Target, a CdiI immunity protein domain-containing protein from Erwiniaceae: MHNQQLNHLMGAYFNQDYYLSGETIEEVMQTYLDCEASDTIQALIEECAEFVKKVDAENVFYELYRYDFKPERWGLTSVAFLKLISGLASAFLSKGGINQ

Starting nanobody: QVQLVESGGGLVQAGGSLRLSCAASGFTSRIFMDAWYRQAPGKEREWVAAINGLSGRTRYADSVKGRFTISRDNAKNTVYLQMNSLKPEDTAVYYCNVDSVSSGADVDDYWGQGTQVTVSA

This is the structural model for those sequences.
């Protein structure tokens, strides 16, 4: 199954209602990290790592998620966005993230 | 330039209290997470507590839960560690740690120089 955790993040946290979770990428991610299990967060990190390896990652991201979130609105490529959320998730897990 | 300055360490009897401070300056973006770590002589640095910079939610290592409290004063850009019911096992150099996001979407990790806490029996 491809992109399960990315689909969940985009559909539940970055969708058109993401203003209910926060205003910035960092704010939305803080809500996600506070709400999700550490195994889910770890799987997201792994999915982001695999996604950025795709030859046409930018186009694939756009086709999958264009109705949820557009990284270019914040001046980011999709690859830069994926690296950012993965970095935030990794920092959270290393500092006592849930499942201790 | 980014600076983290710890203070408040010292010598205290077992059962006593100390309050550590970490004043942060030079950050151009919002701090994502603050944490305290400690390192006893001959041991690996270990995580102690964290506070999310945006939500303010806190987390603690099991060894300090119920005795230590992390907090943040946003007006002073300072994070605190209130340490109560101190034990000789808490003796260590305590380090402040901050994560923030750079303009290039990198998560940057900053460390202070440390402050010594010594708990006598």
């Amino acid at each position: 199954m491809h992109n399960q955790q990315l689909n969940h993040l985009m559909g539940a946290y970055f969708n058109q209602d993401y203003y209910l979770s926060g205003e910035t990428i960092e704010e939305v991610m803080q809500t996600y990290l506070d709400c999700e299990a550490s195994d889910t967060i770890q799987a997201l990190i792994e999915e982001c790592a695999e996604f950025v390896k795709k030859v046409d990652a930018e186009n694939v991201f756009y086709e999958l998620y264009r109705y949820d979130f557009k990284p270019e609105r914040w001046g980011l490529t999709s690859v830069a966005f994926l690296k950012l959320i993965s970095g935030l998730a990794s920092a959270f897990l290393s500092k006592g993230g849930i499942n201790q | 330039q980014v600076q983290l300055v710890e203070s408040g360490g010292g010598l205290v009897q077992a059962g006593g209290s100390l309050r550590l401070s970490c004043a942060a300056s030079g950050f151009t973006s919002r701090i994502f997470m603050d944490a305290w770590y400690r390192q006893a002589p001959g041991k690996e640095r270990e995580w102690v507590a964290a506070i999310n910079g945006l939500s303010g939610r806190t987390r603690y290592a099991d060894s300090v839960k119920g005795r230590f409290t992390i907090s943040r004063d946003n007006a002073k850009n300072t994070v605190y560690l209130q340490m109560n019911s101190l034990k000789p096992e808490d003796t260590a150099v305590y380090y402040c740690n901050v994560d923030s996001v750079s303009s290039g979407a990198d998560v940057d990790d900053y460390w202070g120089q440390g402050t010594q806490v010594t708990v006598s029996a």

The site is mostly helical. The nanobody's CDR1 and CDR2 meet the target's polar E26, E27, Q30 and D34. Its CDR1 and CDR3 cover the target's hydrophobic L33, L84, L88 and F92, while loop and framework residues gather around target K95. Numbering is sequential along each chain and follows no antibody scheme. All structures and outcomes here are computed, so experiments could tell a different story.

The first variant combines L54F in CDR2 with D99A in CDR3. All told, it is predicted to bind more strongly, and it becomes the working design. Like the leucine, the phenylalanine lies against target E26, E27 and Q30, and the binder backbone at 32 and 54 now hydrogen-bonds to Q30. The alanine gives up a salt bridge to target K95. Binder R30 also loses its bridge to target E27, while binder Y37 gains a hydrogen bond to the target's S94 backbone. A better overall fit may outweigh the lost charge pairs, but neither swap can be credited alone.

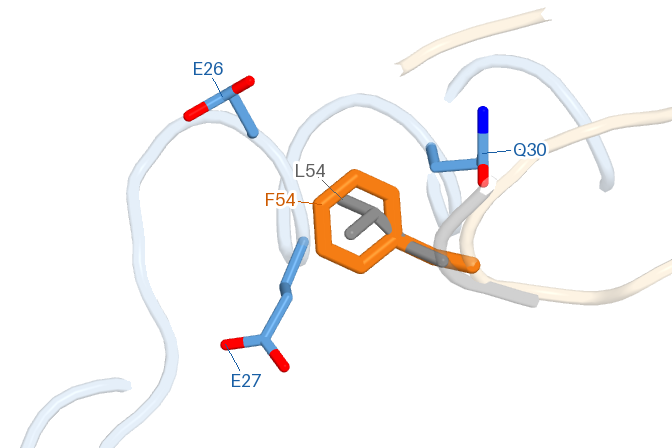
L54F beside target E26, E27 and Q30, with the old side chain gray, the new one orange and target residues blue. Each close-up shows one of several predicted models, with close polar atoms joined by dashes; the description keeps to bonds found in a majority of the models.

The thing to know about R57T with D109T is that it weakens the modelled interaction. In CDR2, threonine keeps a hydrogen bond to target D34 but lacks the arginine's packing. In CDR3, the salt bridge from 109 to target K95 dwindles to a glancing contact. Either loss could be responsible.

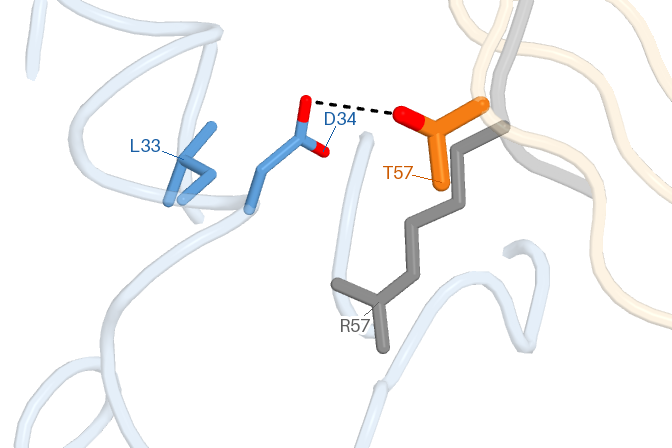
R57T beside target L33 and D34.

With F32S and N97Q applied, predicted binding is greatly reduced, and no reliable pose emerges. In the working design, CDR1's F32 nestles among target E26, Q30, L33 and L88, and CDR3's N97 hydrogen-bonds to target K95. Serine removes a large nonpolar surface and glutamine pushes the amide farther out, so both are plausible culprits.

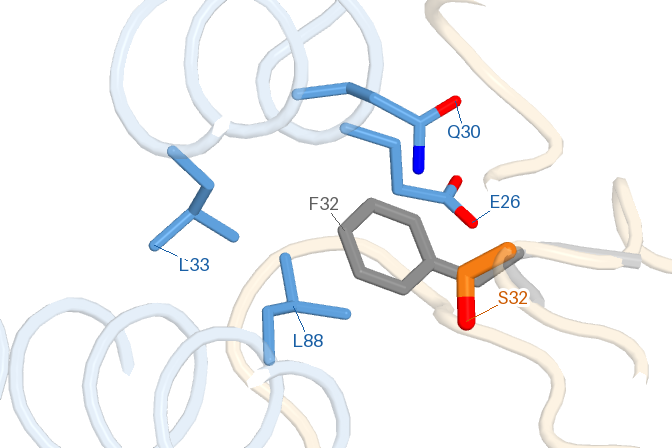
F32S laid onto the working design's pose, with target E26, Q30, L33 and L88.

F54L and V107F, when placed in the working design, shift predicted binding sharply for the worse, leaving the pose uncertain. One swap takes the ring away from target E26, E27 and Q30. The other puts a ring where CDR3's valine rests against target G87 and L88. A helix surface at a glycine allows close approach, so crowding is possible.

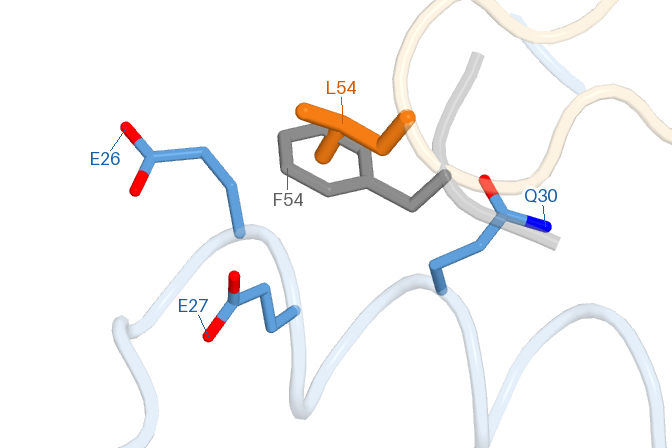
F54L beside target E26, E27 and Q30.

The F32L variant is expected to bind far more weakly than the working design. It has no dependable pose, and this time the swap is isolated. Leucine is hydrophobic too, so the patch around target L33 and L88 seems to need the size or flat shape of the ring.

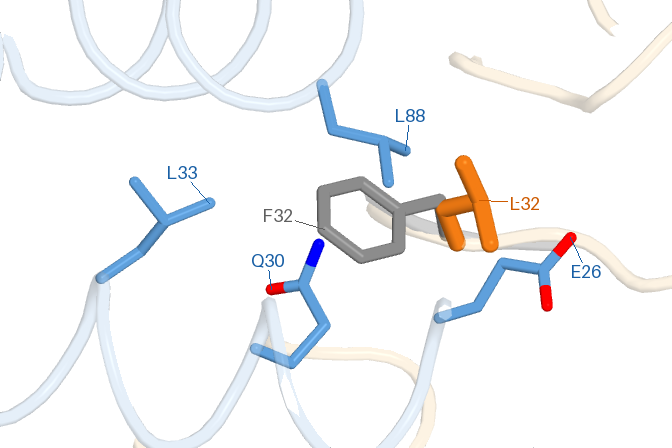
F32L among target E26, Q30, L33 and L88.

The predicted consequence of F32D with R59Y is greatly weakened binding, without a settled pose. Aspartate would put a negative charge beside the target's leucines and acidic E26. Tyrosine replaces a CDR2 arginine that leans on target F92 and hydrogen-bonds to its backbone. Given the F32L result, losing the ring could explain everything, so this says little about R59Y.

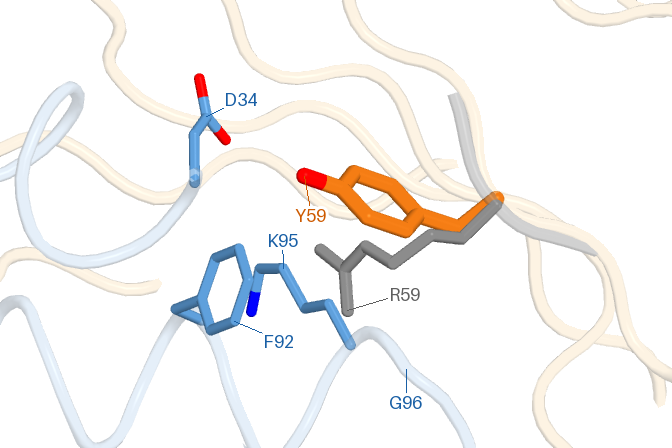
R59Y laid onto the working design's pose, with target D34, F92, K95 and G96.

All told, the A99P variant is modelled to bind much more weakly. The alanine only grazes target A91 and K95, whereas proline sits firmly against A91. However, binder Y37 loses its hydrogen bond to target S94, and binder A50 loses contact with K95. Proline's constrained backbone may reshape the base of CDR3 and unsettle its surroundings.

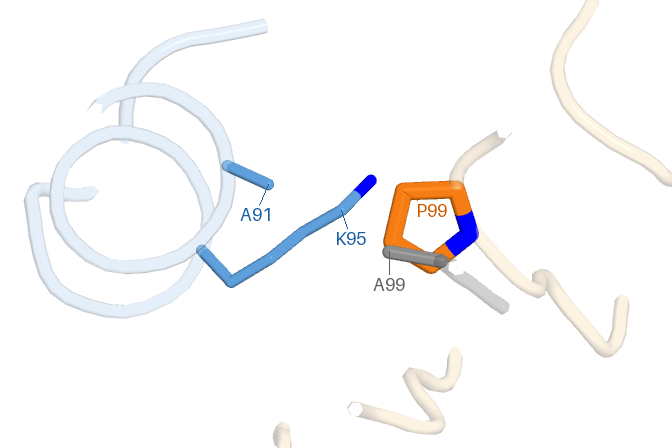
A99P beside target A91 and K95.

The thing to know about N97F is that it severely weakens the predicted interaction. Asparagine offers a hydrogen bond to target K95 that the much bulkier phenylalanine cannot replace. That suggests a tight, polar spot, though there is no trustworthy pose to check this against.

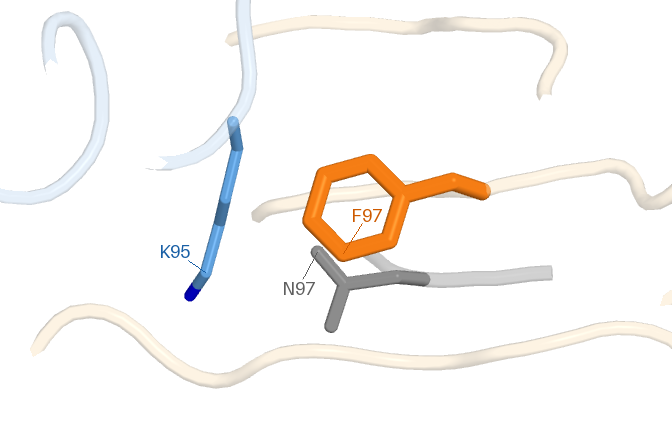
N97F beside target K95.

With F54H and N97E applied, computed binding is much reduced. Glutamate turns the hydrogen bond to target K95 into a salt bridge, and binder N52 gains a hydrogen bond to target Q30. Against that, histidine loses contact with target E26, the backbone at binder 54 and 55 lets go of Q30, and binder A50 and A105 lose contacts. An added salt bridge evidently guarantees nothing, although the two swaps cannot be judged separately.

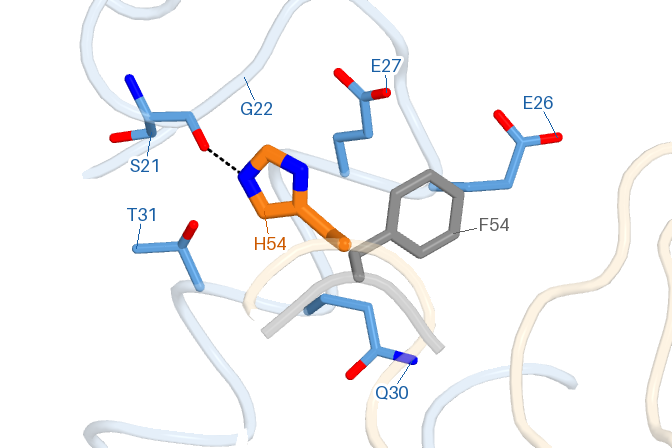
F54H with nearby target residues, including E26, E27 and Q30.

N52G, when placed in the working design, shifts predicted binding favorably and is carried forward. This CDR2 asparagine touches target Q30 and hydrogen-bonds to D34. Glycine drops that bond and only brushes Q30, but binder S55 now settles against Q30. Removing the side chain, or freeing the backbone, may let the loop fit the helix better.

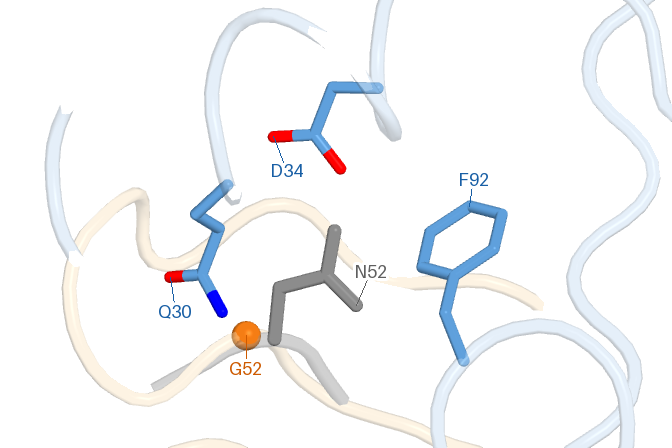
N52G with target Q30, D34 and F92.

The F32E variant is expected to show far weaker binding than the working design, and it finds no convincing pose. Glutamate reaches farther than aspartate but still brings charge toward target L33, L88 and E26. What every replacement tried here has in common is the missing ring, which is the likeliest cause.

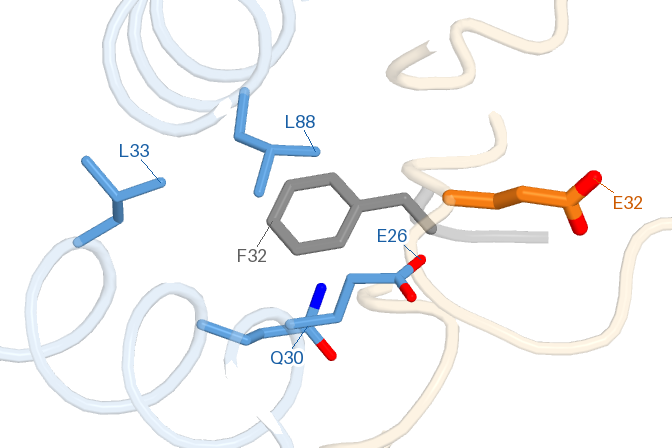
F32E laid onto the working design's pose, with target E26, Q30, L33 and L88.

The predicted consequence of R57K is preserved binding, so the working design keeps its arginine. Lysine lies against target D34 just as arginine does and adds a hydrogen bond to its backbone. Either long, positive side chain appears to suit this acidic spot.

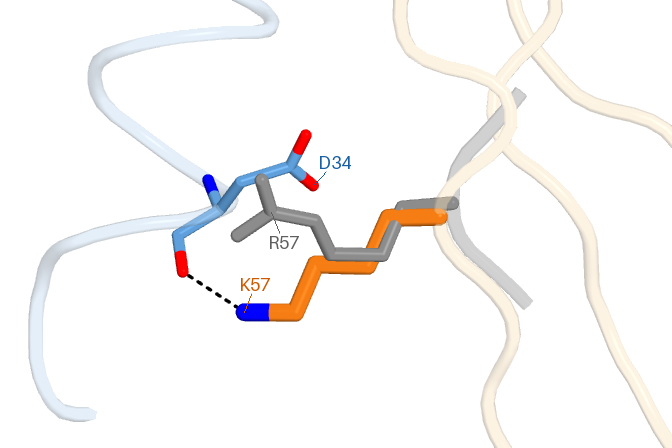
R57K beside target D34.

All told, the A35I variant is predicted to bind far more weakly. Both side chains at this CDR1 position touch target K95, but with isoleucine, binder Y37 loses its hydrogen bond to the target's S94 backbone. The branched bulk may hold the end of the helix away. A99P loses the same bond, which hints that it marks a well-seated interface.

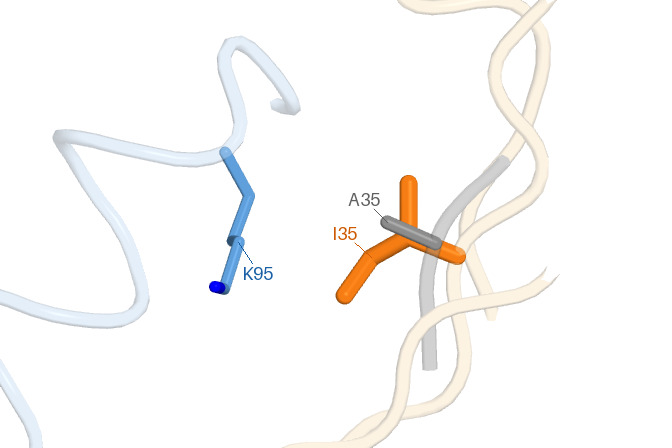
A35I beside target K95.

The thing to know about A50I is that it weakens the computed interaction. This CDR2 position touches target K95 either way, and binder R59 even gains a hydrogen bond to target N99. The contacts do not explain the decline, though crowding around the lysine is a reasonable guess.

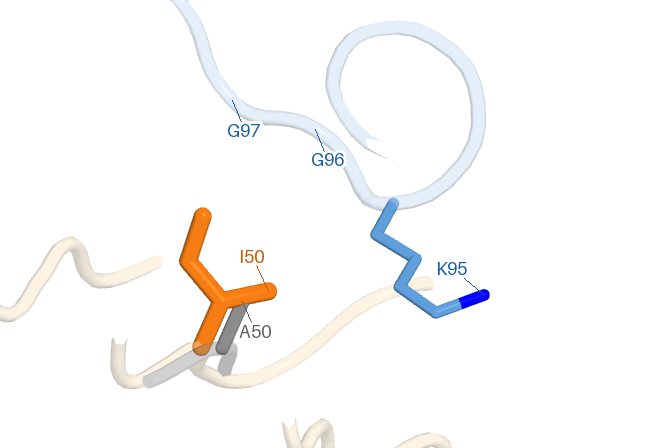
A50I beside target K95, G96 and G97.

With S55R applied, modelled binding is reduced. The CDR2 serine fits against target Q30 and hydrogen-bonds to D34. Arginine keeps only the backbone bond to Q30, reaching instead to target T31 and the S21 backbone. Those new hydrogen bonds, made by a long and flexible side chain, apparently do not repay the lost close fit.

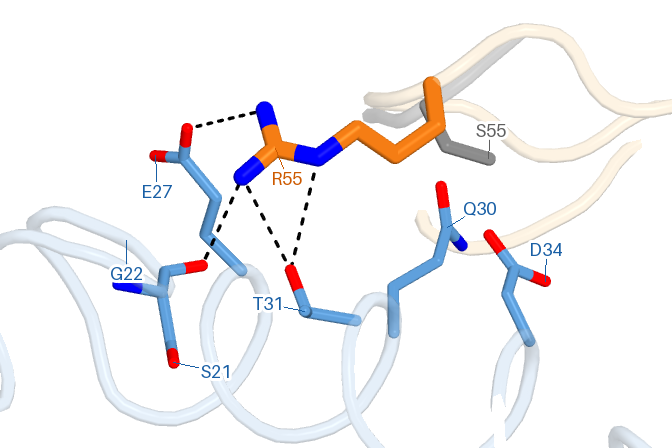
S55R with target residues including S21, Q30, T31 and D34.

S102N and A105N, when placed in the working design, leave predicted binding about where it was, and neither is kept. CDR3 position 102 makes no lasting contact with either side chain. At 105, alanine's contacts with target A80 and L84 give way to one with L76, which looks like an even trade.

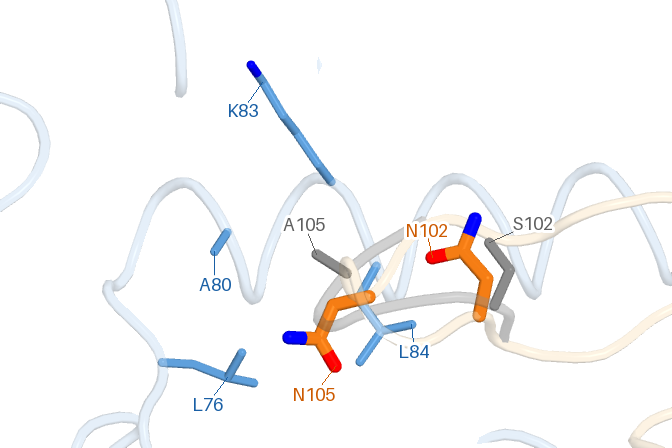
A105N and S102N with target L76, A80, K83 and L84.

The variant pairing R57K with A105N is expected to bind on par with the working design, which stays unchanged. Lysine again engages target D34, while asparagine only skims target L76 and L84. This supports the idea that alanine's packing at 105 is dispensable.

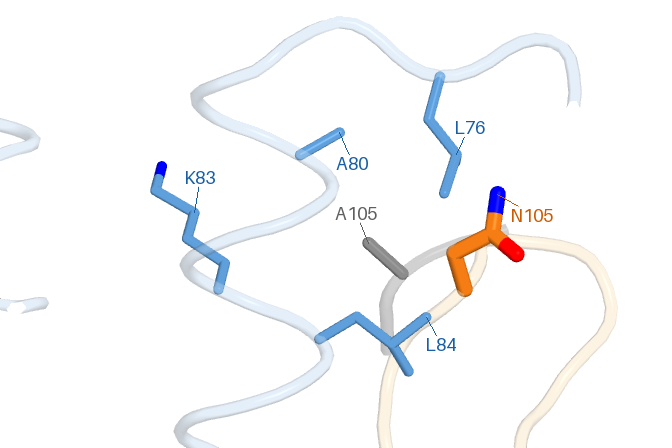
A105N with target L76, A80, K83 and L84.

The predicted consequence of F54L with A99D is greatly weakened binding. This undoes the first pair of swaps with G52 in place. The salt bridges from binder D99 to target K95 and from binder R30 to target E27 return, and leucine keeps the ring's contact partners. However, binder G53 loses its backbone hydrogen bond to target Q30, and binder A105 leaves target A80. Fit again seems to matter more than these charge pairs, though the share of each swap remains unknown.

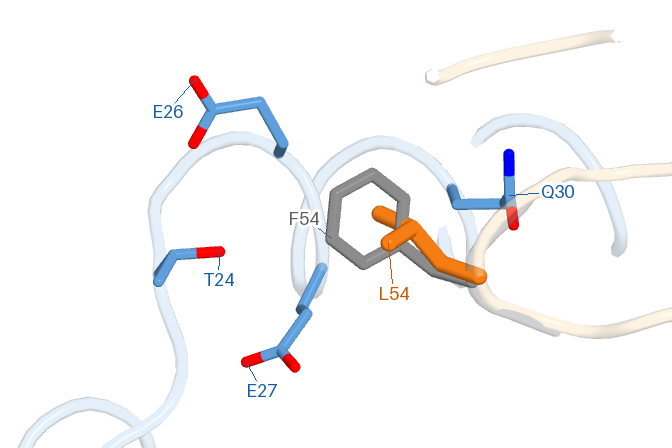
F54L beside target T24, E26, E27 and Q30.

The best design overall carries N52G, L54F and D99A, and is predicted to bind far more strongly than the start, with a confidently modelled interface.

Final sequence: QVQLVESGGGLVQAGGSLRLSCAASGFTSRIFMDAWYRQAPGKEREWVAAIGGFSGRTRYADSVKGRFTISRDNAKNTVYLQMNSLKPEDTAVYYCNVASVSSGADVDDYWGQGTQVTVSA

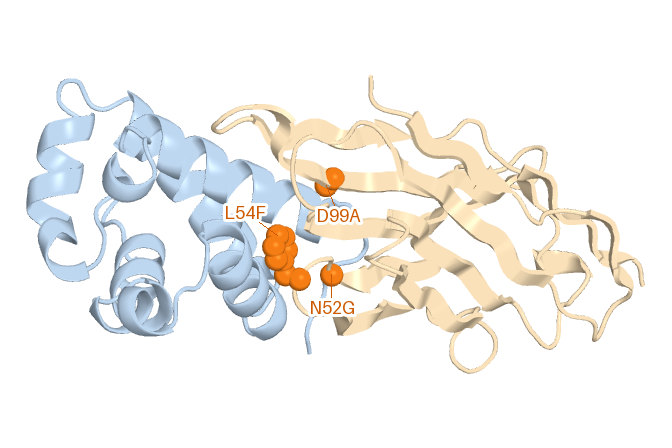
The whole final complex, with the target pale blue, the binder pale orange and the side chains that differ from the start as orange spheres.

For this target, the predictions most clearly favor phenylalanine at binder 32, set among target E26, Q30, L33 and L88. Even leucine is a poor substitute. Beside it, they favor a CDR2 that hugs target Q30 through backbone hydrogen bonds, with glycine at 52, a small polar serine at 55 and a long, positive residue at 57 next to target D34. Phenylalanine at 54 and alanine at 99 are favored as a pair.

The other focus is target K95, where the predictions favor small side chains at binder 35 and 50 and polar partners in N97 and probably D109, with binder Y37 holding the target's S94 backbone. Avoid extra bulk at binder 35, 50, 55 and 97, proline at 99, and possibly a large ring at 107. Binder 102 and 105 appear more forgiving. Throughout, be wary of gaining a salt bridge at the expense of close packing and backbone hydrogen bonds.